# Reshaping a nanobody against a ribonuclease P protein

The starting design is a 114-residue nanobody modelled against the ribonuclease P protein component from Zooshikella. All structures and binding outcomes here are computed predictions, not laboratory measurements.

Target sequence: MRQVFPKRFRLLTSADYRCVFDQCSIRVPHKFLLMLASPSKSEQSRLGVIVSKKIAKKAVQRNRIKRLFRESYRLTHNQLPALDIVILARPGLTELENEQIFGLLRQSWQRLNKRAATQKYL

Starting nanobody: QVQLVESGGGLVQAGGSLRLSCAASGSILKGGEMGWYRQAPGKQRELVAAIFVFIEEYYADSVKGRFTLSRDNAKNTVYLQMNSLKPEDTAVYYCNVILDEEYWGQGTQVTVSS

A model of the two together, with the target as the first chain:
């Protein structure tokens, strides 16, 4: 099965990630993950993912989480405004089942959309 | 409920140093993302430095090498050591902590005269 995550939807460089951190207009926290977002320079959203070795020591675990993040984005990206988005894994995320992680991501995307529409940072 | 109180701001000449403190009450800083933001008059708030849980400290390019972020978990306090200050560092500096929600301090003014 072809992975549907072409380069136009990805943050590709450290500079891309740095721009999100620097401007970080929207933050959507959760116990097991954090979404950071800033306005994109392109006409569509882009995704970056961070799963550090401190969160998941085995590469297979890091790749599992990254795949779930990217899959969830693929299903939602048409409904997102033009934001550059970074998802950061937090401790405990790898202990959840795939369905639980996918559910958390759906809830977080909904919160991201709501905050982007209102532009509230309180 | 978490309350954040910044201190340590003031007026300093270019080249000088200041140490900002952010004392948290009502919660523990460990396990959360924390950082310092600044906002100059007429500009948007920008990230200065941050500690993200289980990743390395992050510094904006404009302050890298001059500013140092640290924390004292026993005192529930985060510090920003600012060296070699420049007039363009003049801003209100805000402490930010991200736990289950996002928390902000009231801000402390830093003014760097030329």
């Amino acid at each position: 099965m072809r992975q549907v995550f072409p380069k136009r939807f990805r943050l590709l460089t450290s500079a891309d990630y740095r721009c999100v951190f620097d401007q970080c207009s929207i933050r959507v926290p959760h116990k097991f993950l954090l979404m950071l977002a800033s306005p994109s320079k392109s006409e569509q959203s882009r995704l970056g993912v961070i799963v550090s070795k401190k969160i998941a020591k085995k590469a297979v675990q890091r790749n599992r989480i990254k795949r779930l993040f990217r899959e969830s984005y693929r299903l939602t990206h048409n409904q997102l405004p033009a934001l550059d988005i970074v998802i950061l894994a937090r401790p405990g995320l790898t202990e959840l089942e795939n369905e639980q992680i996918f559910g958390l991501l759906r809830q977080s995307w909904q919160r991201l959309n709501k905050r982007a529409a209102t532009q509230k940072y309180l | 409920q978490v309350q954040l109180v910044e201190s340590g701001g003031g007026l300093v000449q270019a080249g000088g140093s200041l140490r900002l403190s952010c004392a948290a009450s009502g919660s523990i800083l460990k396990g959360g993302e924390m950082g310092w933001y600044r906002q100059a008059p007429g500009k948007q708030r920008e990230l200065v430095a941050a500690i993200f849980v289980f990743i390395e400290e992050y510094y904006a390019d404009s302050v890298k090498g001059r500013f140092t972020l640290s924390r004292d978990n026993a005192k529930n306090t985060v510090y920003l050591q600012m060296n070699s200050l420049k007039p363009e560092d003049t801003a209100v500096y805000y402490c930010n902590v991200i736990l289950d929600e996002e928390y902000w301090g009231q801000g402390t003014q830093v003014t760097v005269s030329s």

Numbering is sequential along each chain and follows no antibody scheme.

The nanobody uses both loops and framework. In CDR1, Glu33 pairs with target Arg90. In CDR2, Phe52 and Tyr58 rest against target Phe21, while Phe54 reaches the target's loops. In CDR3, Ile98 lies across target Arg27, Pro29 and Leu34, and Glu102 pairs with Arg27. Framework Tyr37 and Trp104 also meet that arginine, and Leu47 makes a backbone hydrogen bond with target Asp22.

Each variant is built on and compared with the best design so far, called the template. All changes are in the nanobody.

## 1. Ile55→Gln

The nanobody's Ile55, in CDR2, grazes target Ile50, Ser52 and Leu88. With glutamine here, the predicted interaction suffers badly. No reliable pose emerges, perhaps because a polar amide suits this largely hydrophobic patch poorly.

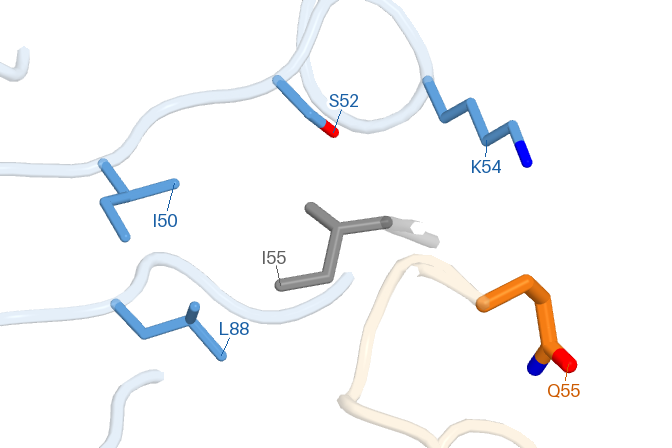
Ile55→Gln is overlaid on the template's pose, with the old side chain gray, the new one orange, and target Ile50, Ser52, Lys54 and Leu88 blue. Here and below, any dashes link polar atoms that lie close in one sampled model; only those that persist from model to model count as bonds in the text.

## 2. Asp100→Tyr

Asp100, in CDR3, only brushes target Pro29. The tyrosine variant looks like a large step backward in prediction. It cannot be placed with confidence, and so faint an original contact does not explain why.

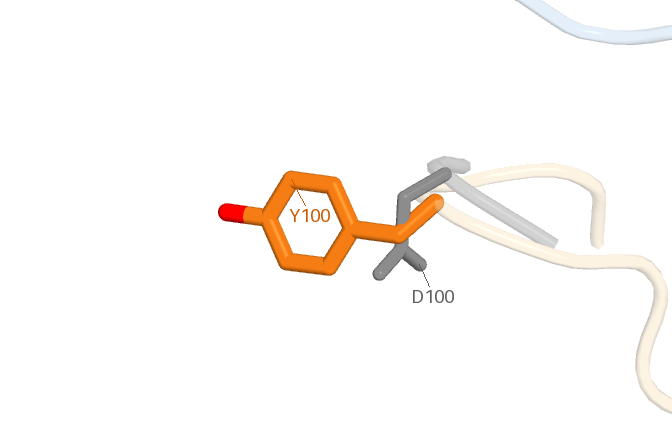
Asp100→Tyr is overlaid on the template's pose, with no target residue near enough to draw.

## 3. Tyr58→Trp

Tyr58 rests against target Arg18 and Phe21 and hydrogen-bonds to Asp22 and the Arg18 backbone. Tryptophan seems to hurt predicted binding severely. The pose becomes uncertain, plausibly because the larger ring, lacking a hydroxyl, cannot reproduce tyrosine's combination of fit and hydrogen bonding.

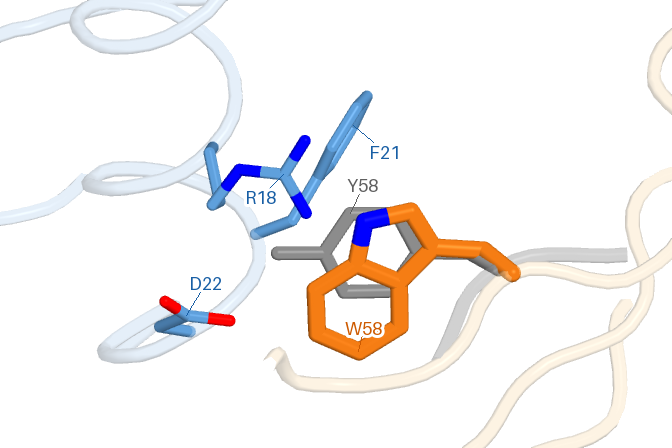
Tyr58→Trp is overlaid on the template's pose beside target Arg18, Phe21 and Asp22.

## 4. Tyr58→Gly

Glycine removes the side chain that meets target Arg18, Phe21 and Asp22. In the model, this renders the nanobody far less sticky. No dependable pose remains, probably because both the ring's packing and the hydroxyl are gone.

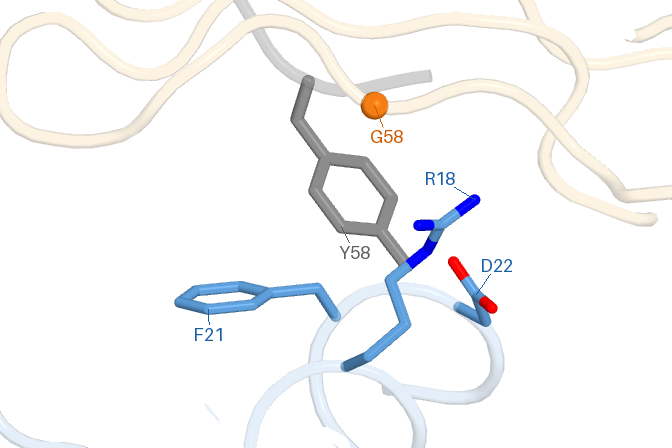
Tyr58→Gly is shown with target Arg18, Phe21 and Asp22.

## 5. Glu33→Trp + Glu102→Trp

Glu33 touches target Leu34 and forms a salt bridge with Arg90, while Glu102 lies against and pairs with target Arg27. The tryptophans are expected to leave the nanobody binding much less tightly. It has no convincing placement. Losing the charge pairs is a likely cause, though neither change can be blamed alone.

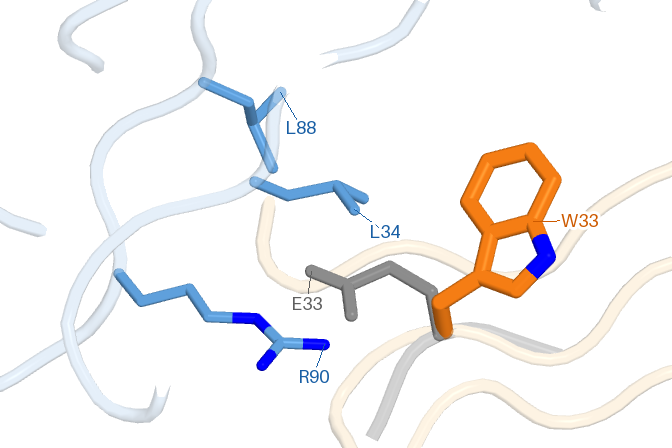
Glu33→Trp is overlaid on the template's pose near target Leu34, Leu88 and Arg90.

## 6. Glu102→Asp

This change shortens the acid paired with target Arg27 by one methylene group. The predicted interaction benefits, and the variant becomes the template.

Asp102 keeps both the packing and the salt bridge, and nanobody Asn96 gains a hydrogen bond to the same arginine. The shorter side chain may hold Arg27 where Asn96 can also reach it.

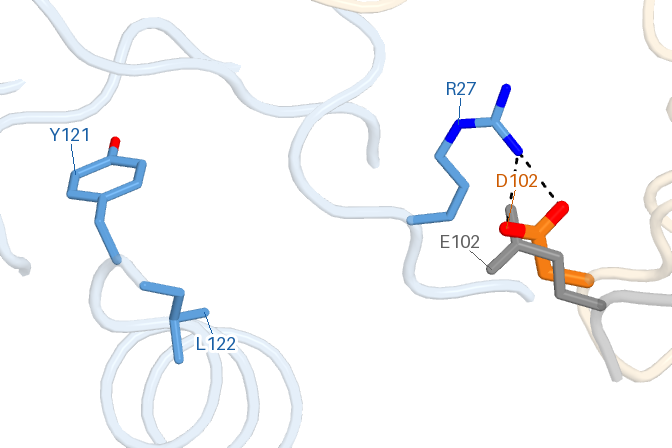
Glu102→Asp is shown with target Arg27, Tyr121 and Leu122.

## 7. Tyr58→Lys

In this template, Tyr58 leans on target Arg18 and Phe21 and hydrogen-bonds to Asp22. Lysine looks like a major setback for modelled binding.

Lys58 still touches Phe21 and forms a salt bridge with Asp22, but it loses Arg18, and nanobody Trp104 leaves target Arg27. A new charge pair apparently cannot replace the ring, and the positive Arg18 may also repel lysine.

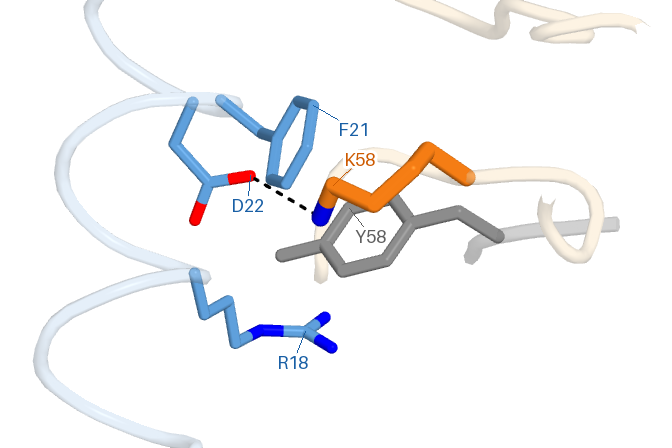
Tyr58→Lys is shown with target Arg18, Phe21 and Asp22.

## 8. Val53→Ser + Phe54→Gly

In the template's CDR2, Val53 has no consistent contact. Phe54 lies against target Lys54, Ile55 and Pro91, and its backbone hydrogen-bonds to target Ser52. Together, the changes seem to help predicted binding, and both enter the template.

Gly54 keeps the backbone bond, while Ser53 skims target Ile55 and the stretch from Leu88 to Pro91. The nanobody's own Ile55 now settles against target Ile50, and Tyr58 gains a hydrogen bond to target Arg18. Smaller side chains may let the loop seat more closely, although their separate effects are unknown.

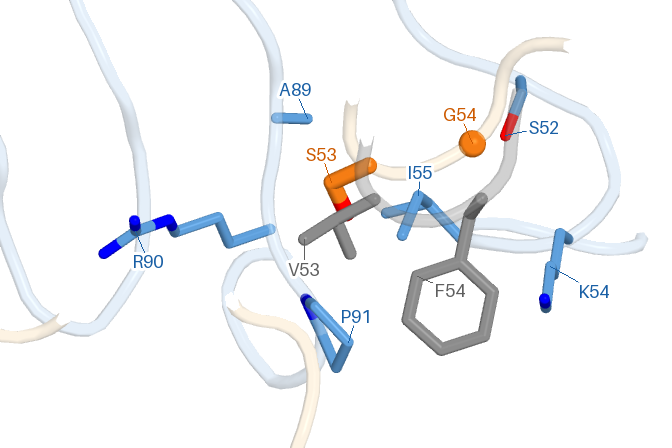
Val53→Ser + Phe54→Gly is shown with target Ser52, Lys54, Ile55, Ala89, Arg90 and Pro91.

## 9. Glu33→Tyr

Glu33 still touches target Leu34 and pairs with Arg90. Tyrosine renders the modelled nanobody much less sticky. No trustworthy pose results, suggesting that a neutral ring cannot stand in for the carboxylate beside this arginine.

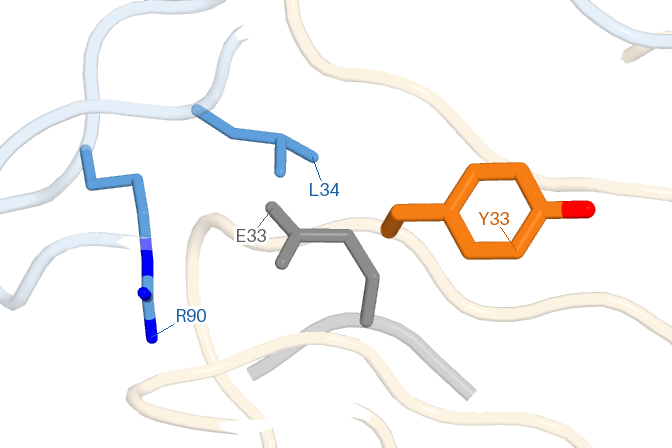
Glu33→Tyr is shown with target Leu34 and Arg90.

## 10. Tyr59→Gly

Tyr59, in CDR2, makes only glancing contact with target Arg18. Glycine is predicted to leave the nanobody binding far less tightly. The pose is unresolved, which the contacts do not explain. Glycine might loosen the backbone that positions neighbouring Tyr58.

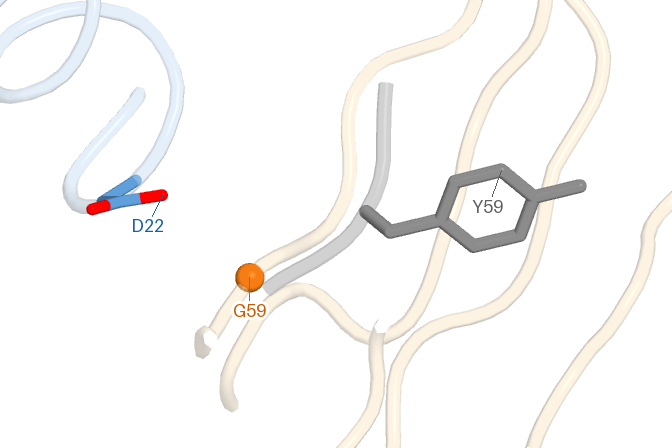
Tyr59→Gly is overlaid on the template's pose near target Asp22.

## 11. Ile98→Tyr

Ile98 covers target Arg27, Pro29 and Leu34, and its backbone hydrogen-bonds to Arg90. With tyrosine, the computed interaction suffers greatly. The nanobody finds no clear seat, possibly because a long ring with a polar tip fits poorly where a compact hydrophobic side chain sits.

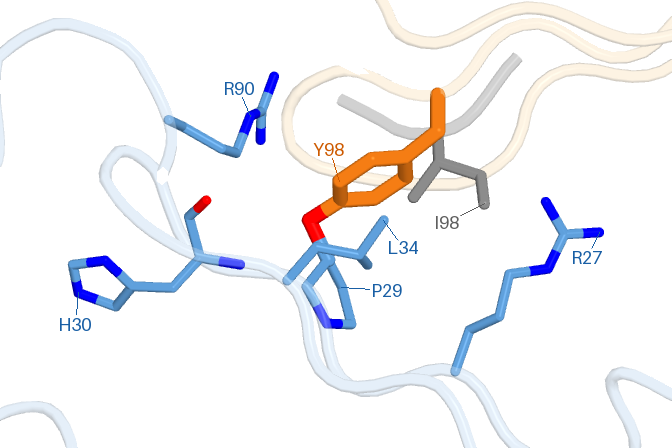
Ile98→Tyr is shown with target Arg27, Pro29, His30, Leu34 and Arg90.

## 12. Met34→Val

The nanobody's Met34, in CDR1, has no lasting contact with the target. The valine variant looks like an improvement in predicted binding and becomes the template.

Val34 makes no lasting contact either, so the interface offers no direct explanation. This position usually faces a nanobody's core, where valine might steady the backbone next to Glu33.

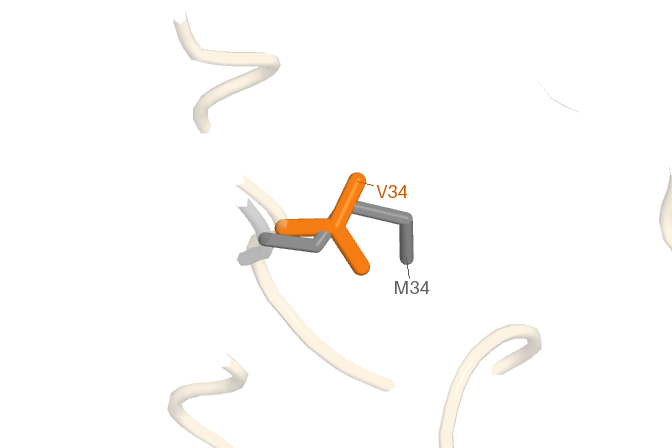
Met34→Val is shown with no target residue near enough to draw.

## 13. Tyr58→Asp

Tyr58 now lies against target Arg18, Phe21 and Asp22, hydrogen-bonding to the last. Aspartate seems to do heavy damage to predicted binding. No credible pose is found. The short acid probably forfeits the ring's packing and may repel Asp22.

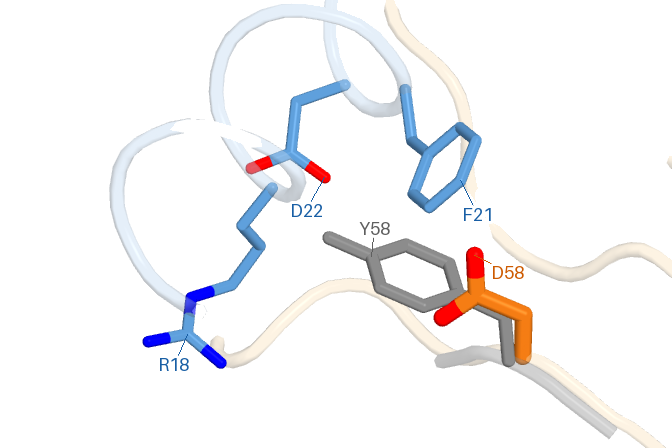
Tyr58→Asp is overlaid on the template's pose beside target Arg18, Phe21 and Asp22.

## 14. Glu33→Ile

This change puts a hydrophobic side chain where Glu33 meets target Leu34 and Arg90. By prediction, it renders the nanobody far less sticky. Its placement is uncertain. Isoleucine might suit the leucine, but it cannot pair with the arginine's charge, which seems to matter more.

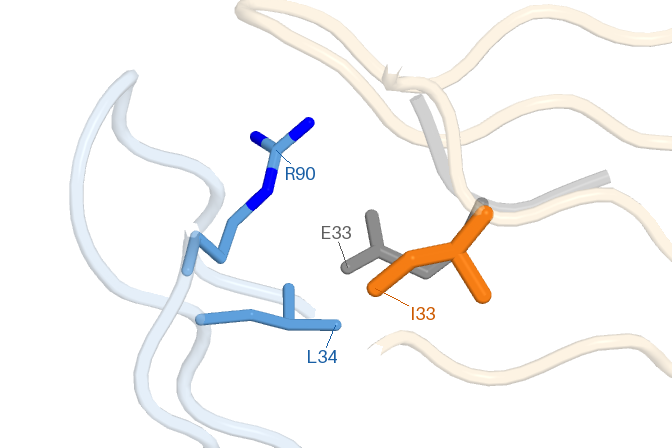
Glu33→Ile is shown with target Leu34 and Arg90.

## 15. Tyr58→Ser

Serine keeps a hydroxyl but drops the ring that spans target Arg18, Phe21 and Asp22. The nanobody is expected to bind much less tightly.

Ser58 merely brushes Asp22. In the framework, Arg45 loses contact with target Cys24, and Leu47 loses both its packing against target Phe21 and its backbone bond to Asp22. Tyrosine thus appears to help seat the adjoining framework too.

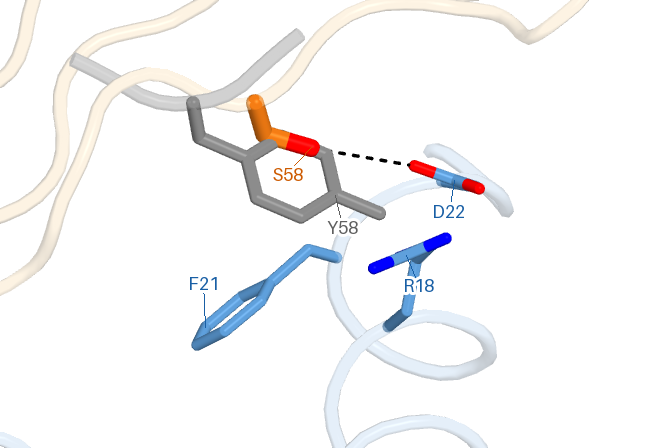
Tyr58→Ser is shown with target Arg18, Phe21 and Asp22.

## 16. Glu33→Pro + Ile98→Met

Glu33 and Ile98 both engage target Leu34 and Arg90, and Ile98 also covers Arg27 and Pro29. With both changed, the modelled interaction suffers sharply.

Pro33 touches Arg90 without a salt bridge, while Met98 keeps the packing but loses the backbone bond. Nanobody Ser53 gains a hydrogen bond to Arg90, and Glu56 gains packing and a salt bridge with target Lys54. However, Tyr37 and Arg45 leave target Cys24, and Tyr58 no longer packs against target Asp22. The new contacts apparently fail to offset the losses, though the two changes cannot be judged separately.

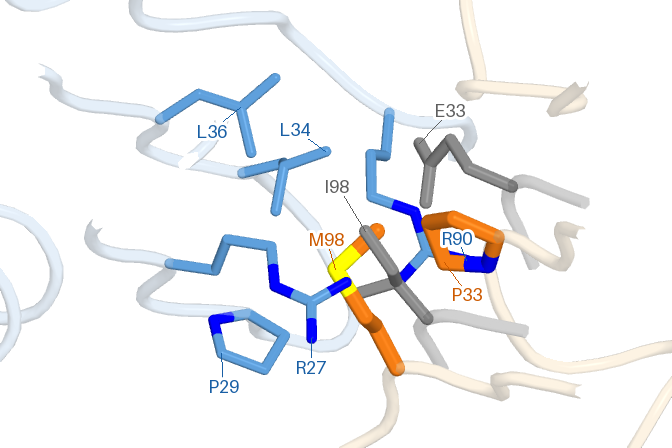
Glu33→Pro + Ile98→Met is shown with target Arg27, Pro29, Leu34, Leu36 and Arg90.

## 17. Glu33→Gln

Glutamine keeps roughly the shape that Glu33 presents to target Leu34 and Arg90 but removes the charge. In prediction, this looks like a long step backward.

Gln33 only grazes those residues, and nanobody Tyr58 loses its packing against target Asp22. Because size hardly changes, this is the clearest sign that position 33 depends on negative charge.

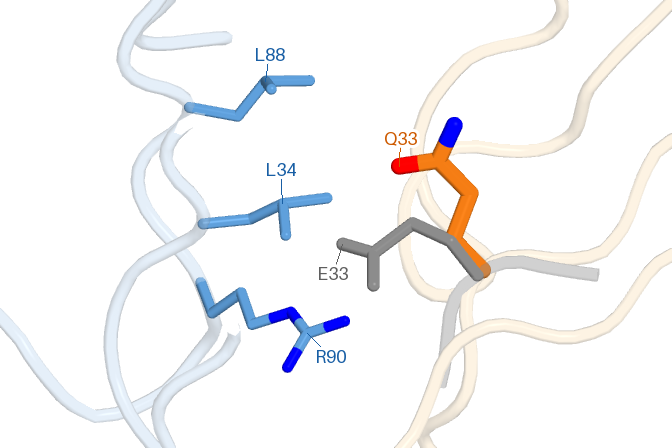
Glu33→Gln is shown with target Leu34, Leu88 and Arg90.

## The resulting design

The best design is variant 12, which carries Met34→Val + Val53→Ser + Phe54→Gly + Glu102→Asp. Its predicted binding is far better than the starting design's, and its interface is modelled with confidence.

Final nanobody: QVQLVESGGGLVQAGGSLRLSCAASGSILKGGEVGWYRQAPGKQRELVAAIFSGIEEYYADSVKGRFTLSRDNAKNTVYLQMNSLKPEDTAVYYCNVILDEDYWGQGTQVTVSS

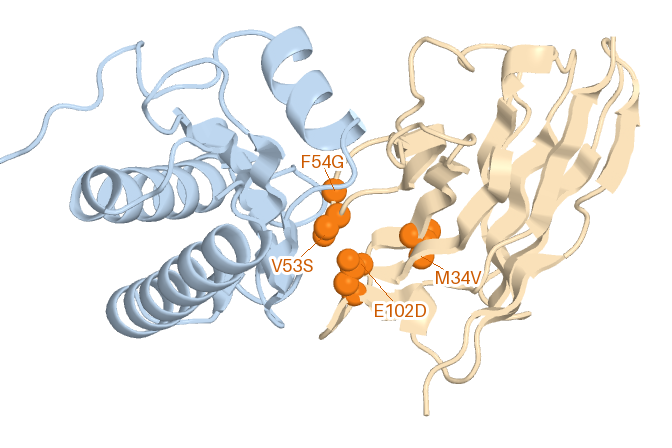
The final complex shows the target in pale blue and the nanobody in pale orange, with changed side chains as orange spheres.

## What this target wants from a binder

The predictions favor acids facing target Arg90 and Arg27. Nanobody Glu33 serves the first, while Asp102, preferred over glutamate, serves the second alongside hydrogen bonds from Tyr37 and Asn96. At target Arg18, Phe21 and Asp22, they favor the ring and hydroxyl of Tyr58 over every replacement tried.

Compact hydrophobic side chains suit the target's strands: nanobody Ile98 against Pro29 and Leu34, and nanobody Ile55 against Ile50 and Leu88. The nanobody's Leu47 and Phe52 add packing at target Phe21, though neither is varied. Backbone hydrogen bonds link Gly54 to target Ser52, and Ile98 and Leu99 to target Arg90. Small residues at nanobody positions 53 and 54 are favored as a pair, as is valine at 34.

The predictions argue against neutralizing Glu33, replacing Tyr58, putting a polar amide at 55 or placing a bulky ring at 98. They also warn against assuming that lightly touching residues, such as the nanobody's Tyr59 and Asp100, are free to change.